# Refining a minibinder against Immunity protein 22

The target is Immunity protein 22 from the Chryseobacterium group, or possibly one domain of it. Its binding site spans strands, loops and a helical patch, mixing aromatic side chains with charged, mostly acidic ones.

Target sequence: MGLLSNILWAFQKKGYSSIEDFNKEITDYQTRILKEKASWEPHKVVIDAPEINVCYEAWIKGKEDIAVNETIIGDENEVFSEDNSDYDMFQVEFCAKLKADNGANFTALDLMYQLHNQVSHKELGDHIFFEGLTANDTEEQDNDLPLYFMYLGS

The starting minibinder, 93 residues long: MRRFYEYYELPPEYYDEEFFEYLFSIAEKEALRKLSPEKREFYLAHREEFSELYREKLARLFGRDPELRDSISPEELMMMLLFLHRRIKKRYQ

Here is the predicted structure of the unmutated complex.
């Protein structure tokens, strides 16, 4: 039971500076993959909270690739040790704090736009297909913000 | 060696063996430049297993989004093979 698991998207190593451009691309993507009318509802409220935490895995070259709104899971000295380097990269678990664009709640478009830009500068390997979010209703991060895990498939 | 389409459900006209060999050769050339001597030795010792799993990965990728055939870069091809190295090596731990 994943939130937004019906939304088809393939992450790209390309950020979008315009949410309108992103909406065109994700709409076109879903239509192309489904070969029929997509059920994309960009303005539907999907998370009724002004801020959330979203966790995901990705590979980065070093600490300089950690975004200002991200924290990492695990001890920094162990995560970035030479013993954990694979092909000059480190597999890292991130937690990103996202703020709804309207200050109140996330629409599907707002959320997907932010998720895309959050990982567009990171290496995802062959796990580039969005497969939804899972809410963690029992382990809120310090009870301050709702916590979600983002699933990516190949 | 199995033909590309035999690993996956897509019809043969979506995948041709010459195209796969081309993409694999690009990925392999770039990956060998990146691999340490120890990892290169492991790769070469298991090259057939890498080749089979790489075919599976490309077919899944292109099956989910056929237009990626036209836009995938040499760096992306290389990284897919390098991440396979990590997966396959775990099988021998």
């Amino acid at each position: 039971m994943g939130l937004l698991s019906n939304i088809l998207w393939a992450f790209q190593k390309k950020g979008y500076s315009s949410i309108e451009d992103f909406n065109k691309e994700i709409t076109d993507y879903q239509t192309r993959i489904l070969k029929e009318k997509a059920s994309w509802e960009p303005h539907k409220v999907v998370i009724d909270a002004p801020e959330i935490n979203v966790c995901y895995e990705a590979w980065i070259k070093g600490k300089e690739d950690i975004a200002v709104n991200e924290t990492i899971i695990g001890d920094e000295n162990e995560v970035f040790s030479e013993d954990n380097s694979d092909y000059d990269m480190f597999q890292v678990e991130f937690c990103a704090k996202l703020k709804a664009d309207n200050g109140a709640n996330f629409t599907a478009l707002d959320l997907m736009y932010q998720l895309h830009n959050q990982v567009s500068h990171k290496e995802l390997g062959d796990h580039i297909f969005f497969e939804g979010l899972t809410a963690n209703d029992t382990e809120e991060q310090d009870n301050d913000l709702p916590l979600y895990f983002m699933y990516l498939g190949s | 060696m199995r033909r590309f389409y035999e690993y996956y459900e897509l019809p043969p006209e979506y995948y041709d063996e010459e195209f796969f060999e081309y993409l694999f050769s690009i990925a392999e050339k770039e990956a060998l430049r990146k691999l340490s001597p120890e990892k290169r030795e492991f790769y070469l010792a298991h090259r057939e297993e890498f080749s089979e799993l790489y075919r599976e990965k490309l077919a899944r990728l292109f099956g989910r989004d056929p237009e990626l055939r036209d836009s995938i870069s040499p760096e992306e091809l290389m990284m897919m093979l390098l991440f396979l190295h990590r997966r396959i090596k775990k099988r021998y731990q």

All structures and effects on binding described here are computed, not measured. Each design mutates the incumbent, the best binder so far. Residues belong to the binder unless marked as the target's.

## Helices 3 and 5 at the interface

The first design, L61→I, is predicted to bind far better than the start. In helix 3, leucine rests against target I128 and F129, whereas isoleucine keeps only F129. Nearby, K57 and R60 now reach target S154, so the β-branched side chain may help by changing how the helix sits. This design becomes the incumbent.

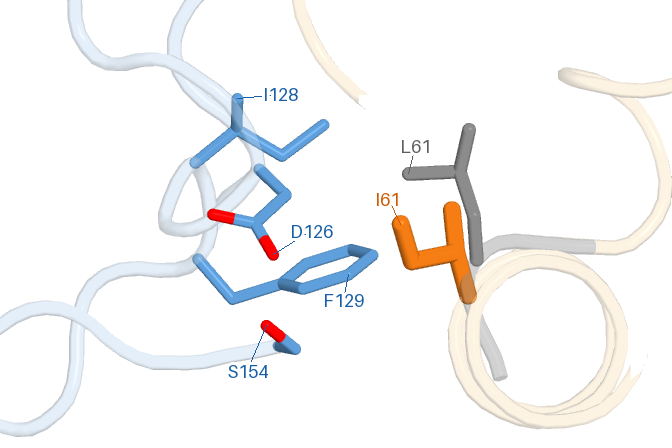
L61→I beside target I128, F129 and S154, with the old side chain gray, the new one orange and target residues blue. Dashes in these pictures mark polar contacts in a single prediction; the text goes by what most predictions agree on, which may be fewer bonds.

P12→M/E76→K/M79→F/H85→F is predicted to stabilize the complex. In helix 5, K76 forms a salt bridge with target E123 and a hydrogen bond to the backbone of target G125, where glutamate had no lasting partner. F79 keeps methionine's contacts, F85 trades a hydrogen bond to target Y87 for packing, and M12 stays off the interface. A positive charge beside an acidic loop is a plausible cause, though it is not isolated. All four mutations carry forward.

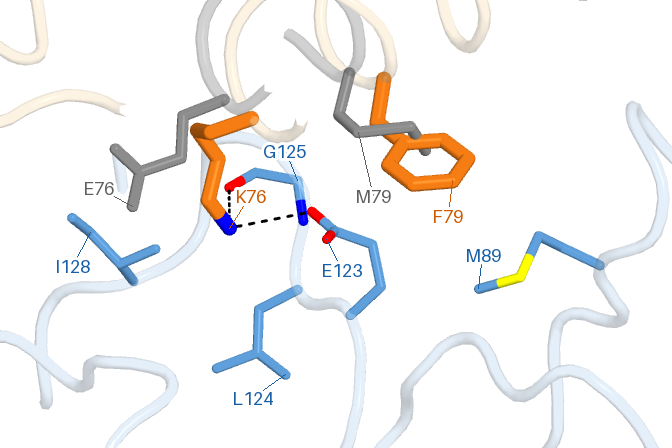
M79→F and E76→K near target M89, E123 and G125.

With K39→A/I61→V/R64→K/E67→N, the binder is predicted to bind far worse. A39 loses the salt bridge to target D86, N67 loses the one to target R32, and V61 no longer reaches target S154. K64 preserves arginine's bridge to target E131. The losses may add up, and the incumbent stays.

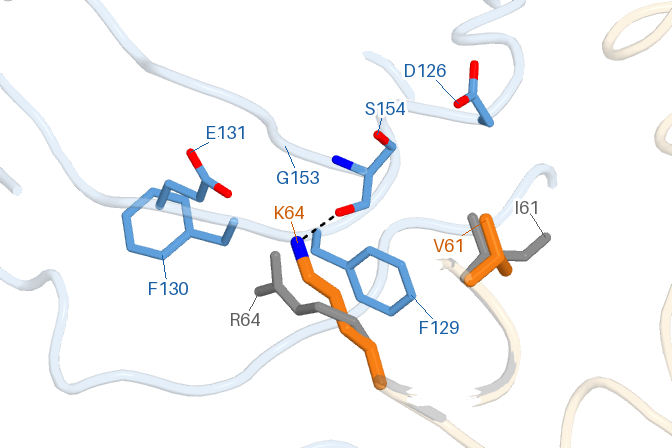
R64→K and I61→V beside target F129, E131 and S154.

L35→K/R64→S/D65→N/F85→L is predicted to destabilize the complex severely, and the binder cannot be placed reliably. In the incumbent, R64 and D65 pair with target E131 and R32, while L35 and F85 lie against target Y87. Removing those charges and putting lysine in a hydrophobic contact could disrupt both regions.

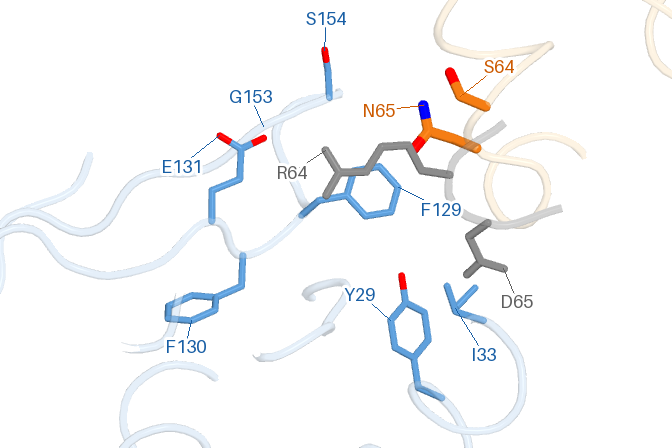
R64→S and D65→N among target Y29, I33, F129 and E131.

## Helices 4 and 5 and their hydrophobic partners

The design L68→Y/L82→E/F83→Y/F85→H is predicted to bind much worse. Y68 gains packing against target I128, but Y83 keeps target W59 while losing target E123 and G125, and H85 only grazes target Y87. E82 also sets a charge against that tyrosine, probably a poor substitute for leucine.

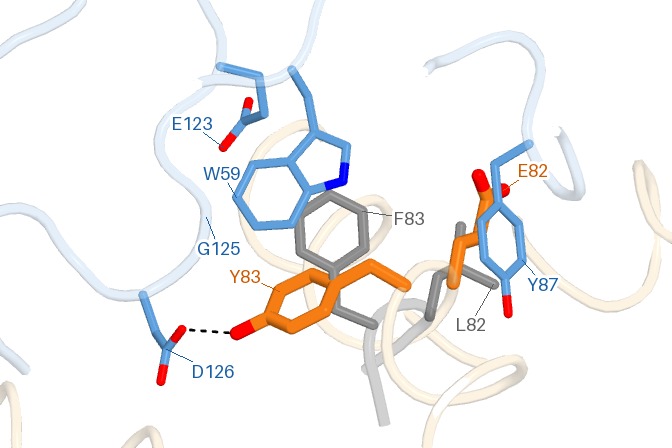
F83→Y and L82→E near target W59, Y87, E123 and G125.

On its own, L68→D is predicted to destabilize the complex greatly, leaving no dependable binding arrangement. The leucine, in helix 4, merely brushes target I128 and F129. Aspartate may be costly to bury beside them, or may unsettle the binder's own packing. A residue with little direct contact can still matter.

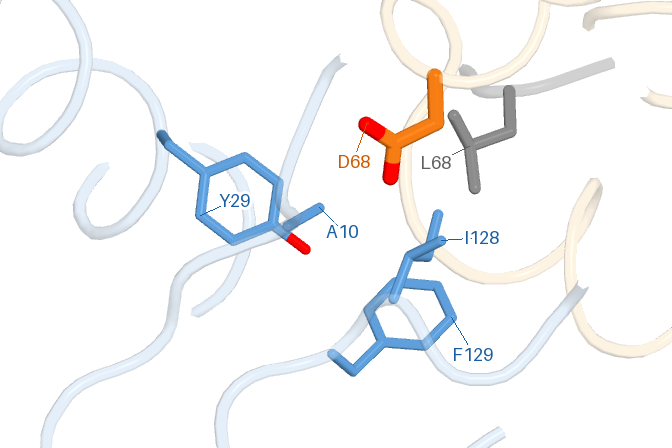
L68→D near target Y29, I128 and F129.

M80→Y/L82→Y is predicted to bind far worse. The tyrosines retain the old packing against target D126 and Y87, and Y80 adds target G125. Elsewhere, K34 and E75 lose their salt bridges to target D88 and K13, suggesting that the bulkier rings shift the binder.

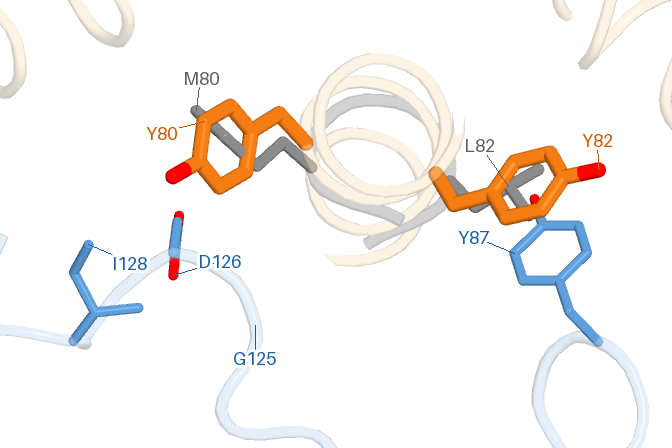
M80→Y and L82→Y beside target Y87, G125 and D126.

## Around target F129 and R32

In helix 3, I61→M/R64→K is predicted to destabilize the complex. M61 keeps target F129 but exchanges target S154 for D126, while K64 retains arginine's salt bridge and backbone hydrogen bond. With contacts so similar, side-chain shape may be what counts.

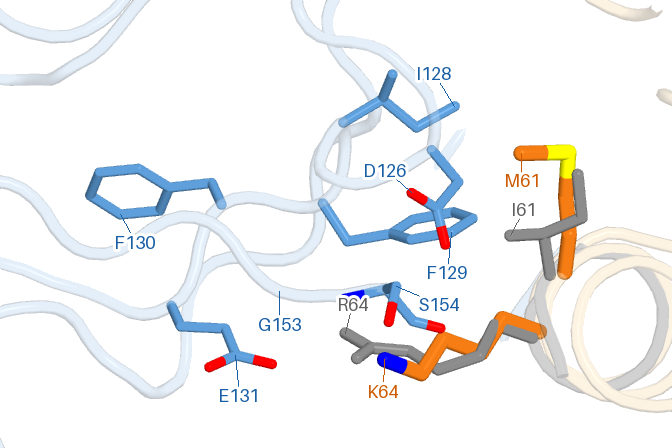
R64→K and I61→M with target D126, F129, E131 and S154.

A binder carrying I61→A/E67→D/F83→M/F85→W is predicted to bind worse. Alanine scarcely reaches target F129, and M83 loses the contact with target E123. D67 and W85 keep their predecessors' partners, but D65 lets go of target R32 and I33, and K39 of target D86. Poorer filling at positions 61 and 83 may loosen the interface.

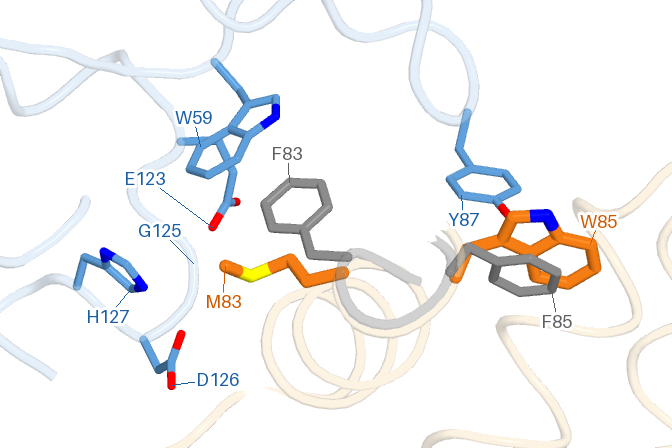
F83→M and F85→W near target W59, Y87 and G125.

K34→R/E67→P/L68→E/L82→M is predicted to destabilize the complex strongly, with no trustworthy placement from which to read new contacts. Proline removes the charge that paired with target R32 and may distort helix 4. Glutamate at 68 echoes the earlier aspartate, making it another suspect.

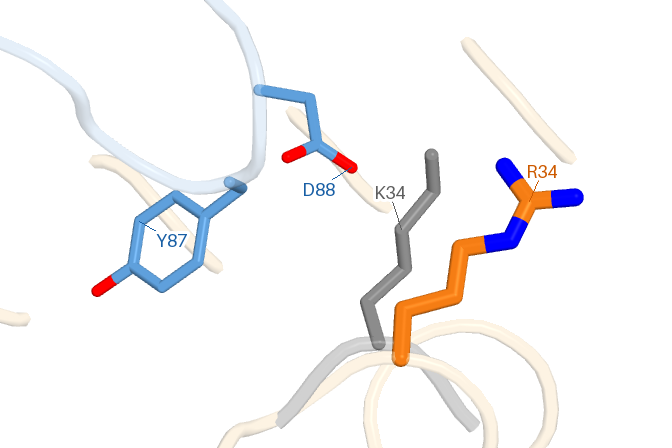
K34→R near target Y87 and D88, with the variant laid onto the incumbent's pose.

E67→I/L68→D is predicted to bind far worse, and its position on the target is uncertain. Isoleucine cannot form glutamate's salt bridge with target R32, but L68→D alone gives a similar result, so this says little about position 67.

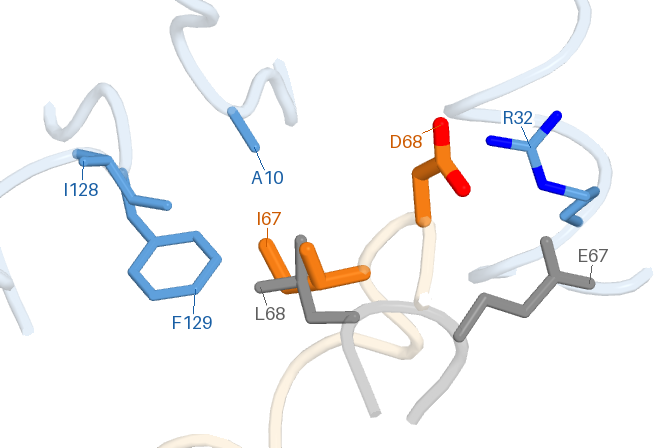
E67→I and L68→D near target R32, I128 and F129.

## The periphery of the interface

P11→A/K89→R/Y92→K is predicted to destabilize the complex sharply. None of these positions holds a lasting contact with the target before or after, so the contacts do not explain the result.

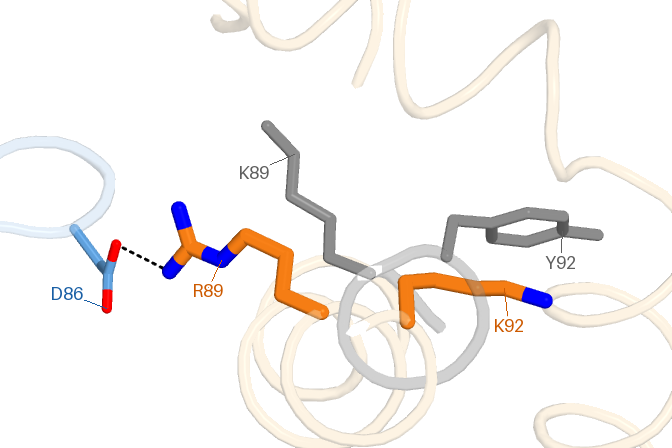
K89→R and Y92→K with target D86.

R33→K/Y43→F/K89→R is predicted to bind better. Again, the mutated residues do not engage the target directly. However, K57 gains a hydrogen bond to target S154 and R87 a salt bridge to target D126. E75 loses both its repulsive approach to target E123 and its bridge to target K13, and L35 leaves target Y87. The benefit appears indirect, and all three mutations enter the incumbent.

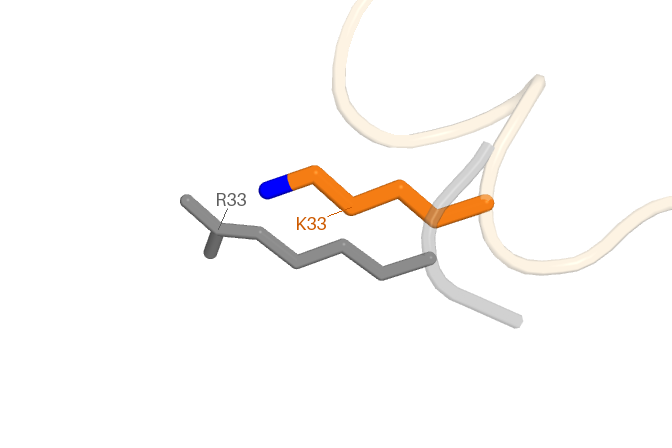
R33→K, with no target residue close enough to draw.

## Charged contacts across the site

The pair R64→H/F79→K is predicted to bind far worse and yields no reliable model of the complex. Histidine is shorter than arginine and mostly neutral, so it probably cannot maintain the bridge to target E131. Lysine also replaces a ring that lay against target M89 and E123.

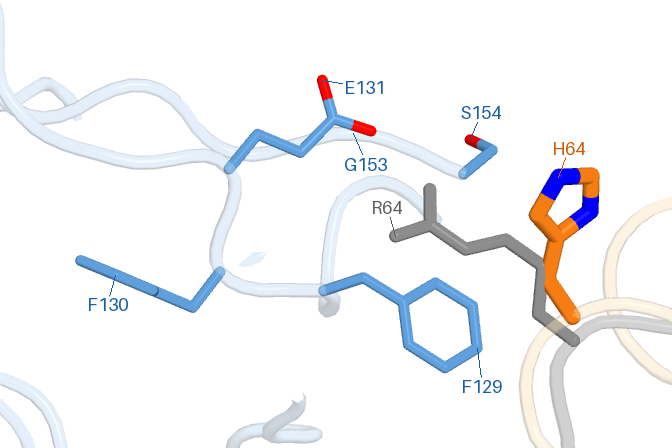
R64→H near target F129, E131 and S154, with the variant laid onto the incumbent's pose.

K39→R/E67→L/R86→N is predicted to bind about as well as the incumbent. R39 keeps the bridge to target D86, while L67 touches target R32 without pairing charges. N86 gives up arginine's bridge to target D86 and its packing on target W59 and Y87, though L35 regains Y87. The lost bridges seem dispensable or compensated here. These mutations are not kept.

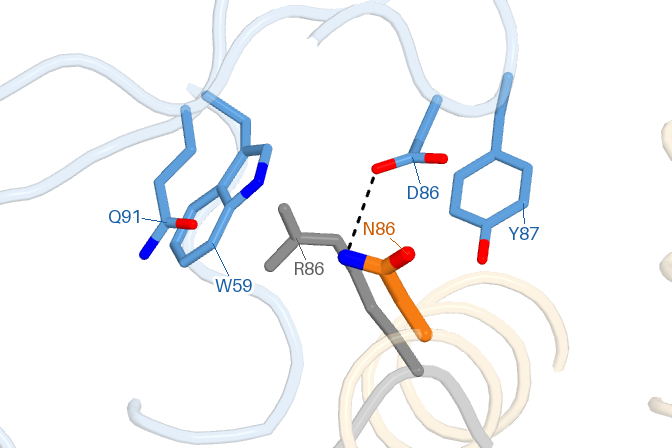
R86→N among target W59, D86, Y87 and Q91.

I61→R/D65→H/F83→R is predicted to destabilize the complex heavily, leaving the binding geometry unresolved. I61 and F83 had rested against target F129 and W59 respectively, where long, charged side chains probably fit badly. H65 also lacks the negative charge that paired with target R32.

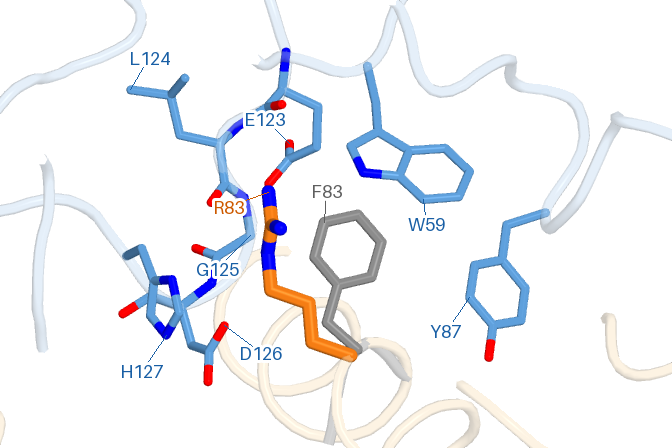
F83→R near target W59, Y87 and E123, with the variant laid onto the incumbent's pose.

With F50→V/E67→Q, the binder is predicted to bind better. Q67 still lies against target R32, with a hydrogen bond replacing the salt bridge, and position 50 remains out of contact. Elsewhere, L35 meets target Y87, M80 reaches target I128 and R89 pairs with target D86, while K34 loses target D88. Either mutation could drive this adjustment, and both carry forward.

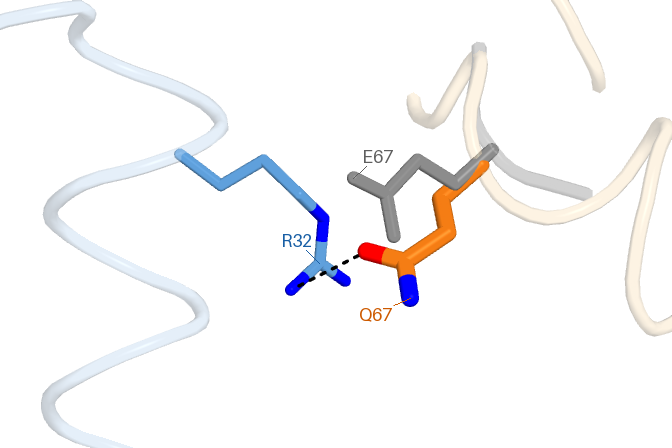
E67→Q beside target R32.

K57→H/F79→K is predicted to bind much worse. H57 has a hydrogen bond to target D126 in place of lysine's salt bridge, and loses target S154. K79 gains a bridge to target E123, but leaves target M89 and approaches the like charge of target K13. The new bridge apparently cannot repay these costs.

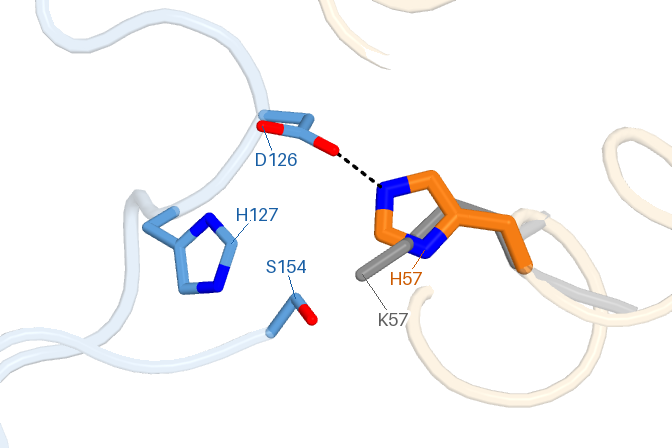
K57→H near target D126, H127 and S154.

## The whole interface

The best design overall is the incumbent formed by F50→V/E67→Q, which is predicted to bind far better than the start. It carries P12→M/R33→K/Y43→F/F50→V/L61→I/E67→Q/E76→K/M79→F/H85→F/K89→R.

Final sequence: MRRFYEYYELPMEYYDEEFFEYLFSIAEKEALKKLSPEKREFFLAHREEVSELYREKLARIFGRDPQLRDSISPEKLMFMLLFLFRRIRKRYQ

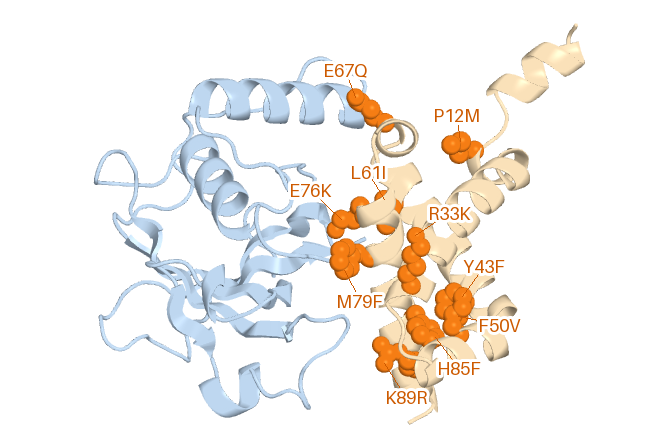
The final complex, with the target pale blue, the binder pale orange and side chains that differ from the start as orange spheres.

Along helix 3, the predictions favor isoleucine at 61 against target F129, flanked by long positive side chains: K57 for target D126 and R64 for target E131 and S154. Just beyond, D65 pairs with target R32, while neutral glutamine serves at 67. Along helix 5, they favor K76 beside target E123 and hydrophobic F79, M80, L82 and F83 over the surface formed by target W59, Y87, M89 and I128. K39, R87 and R89 add positive charge around the acidic loops.

The clearest thing to avoid is an acid in place of L68. The predictions also disfavor designs with charges at 61, 79, 82 or 83, tyrosines at 80 and 82, or replacements for R64. Only L61→I and L68→D are tested alone, so the other preferences are inferences from combined mutations.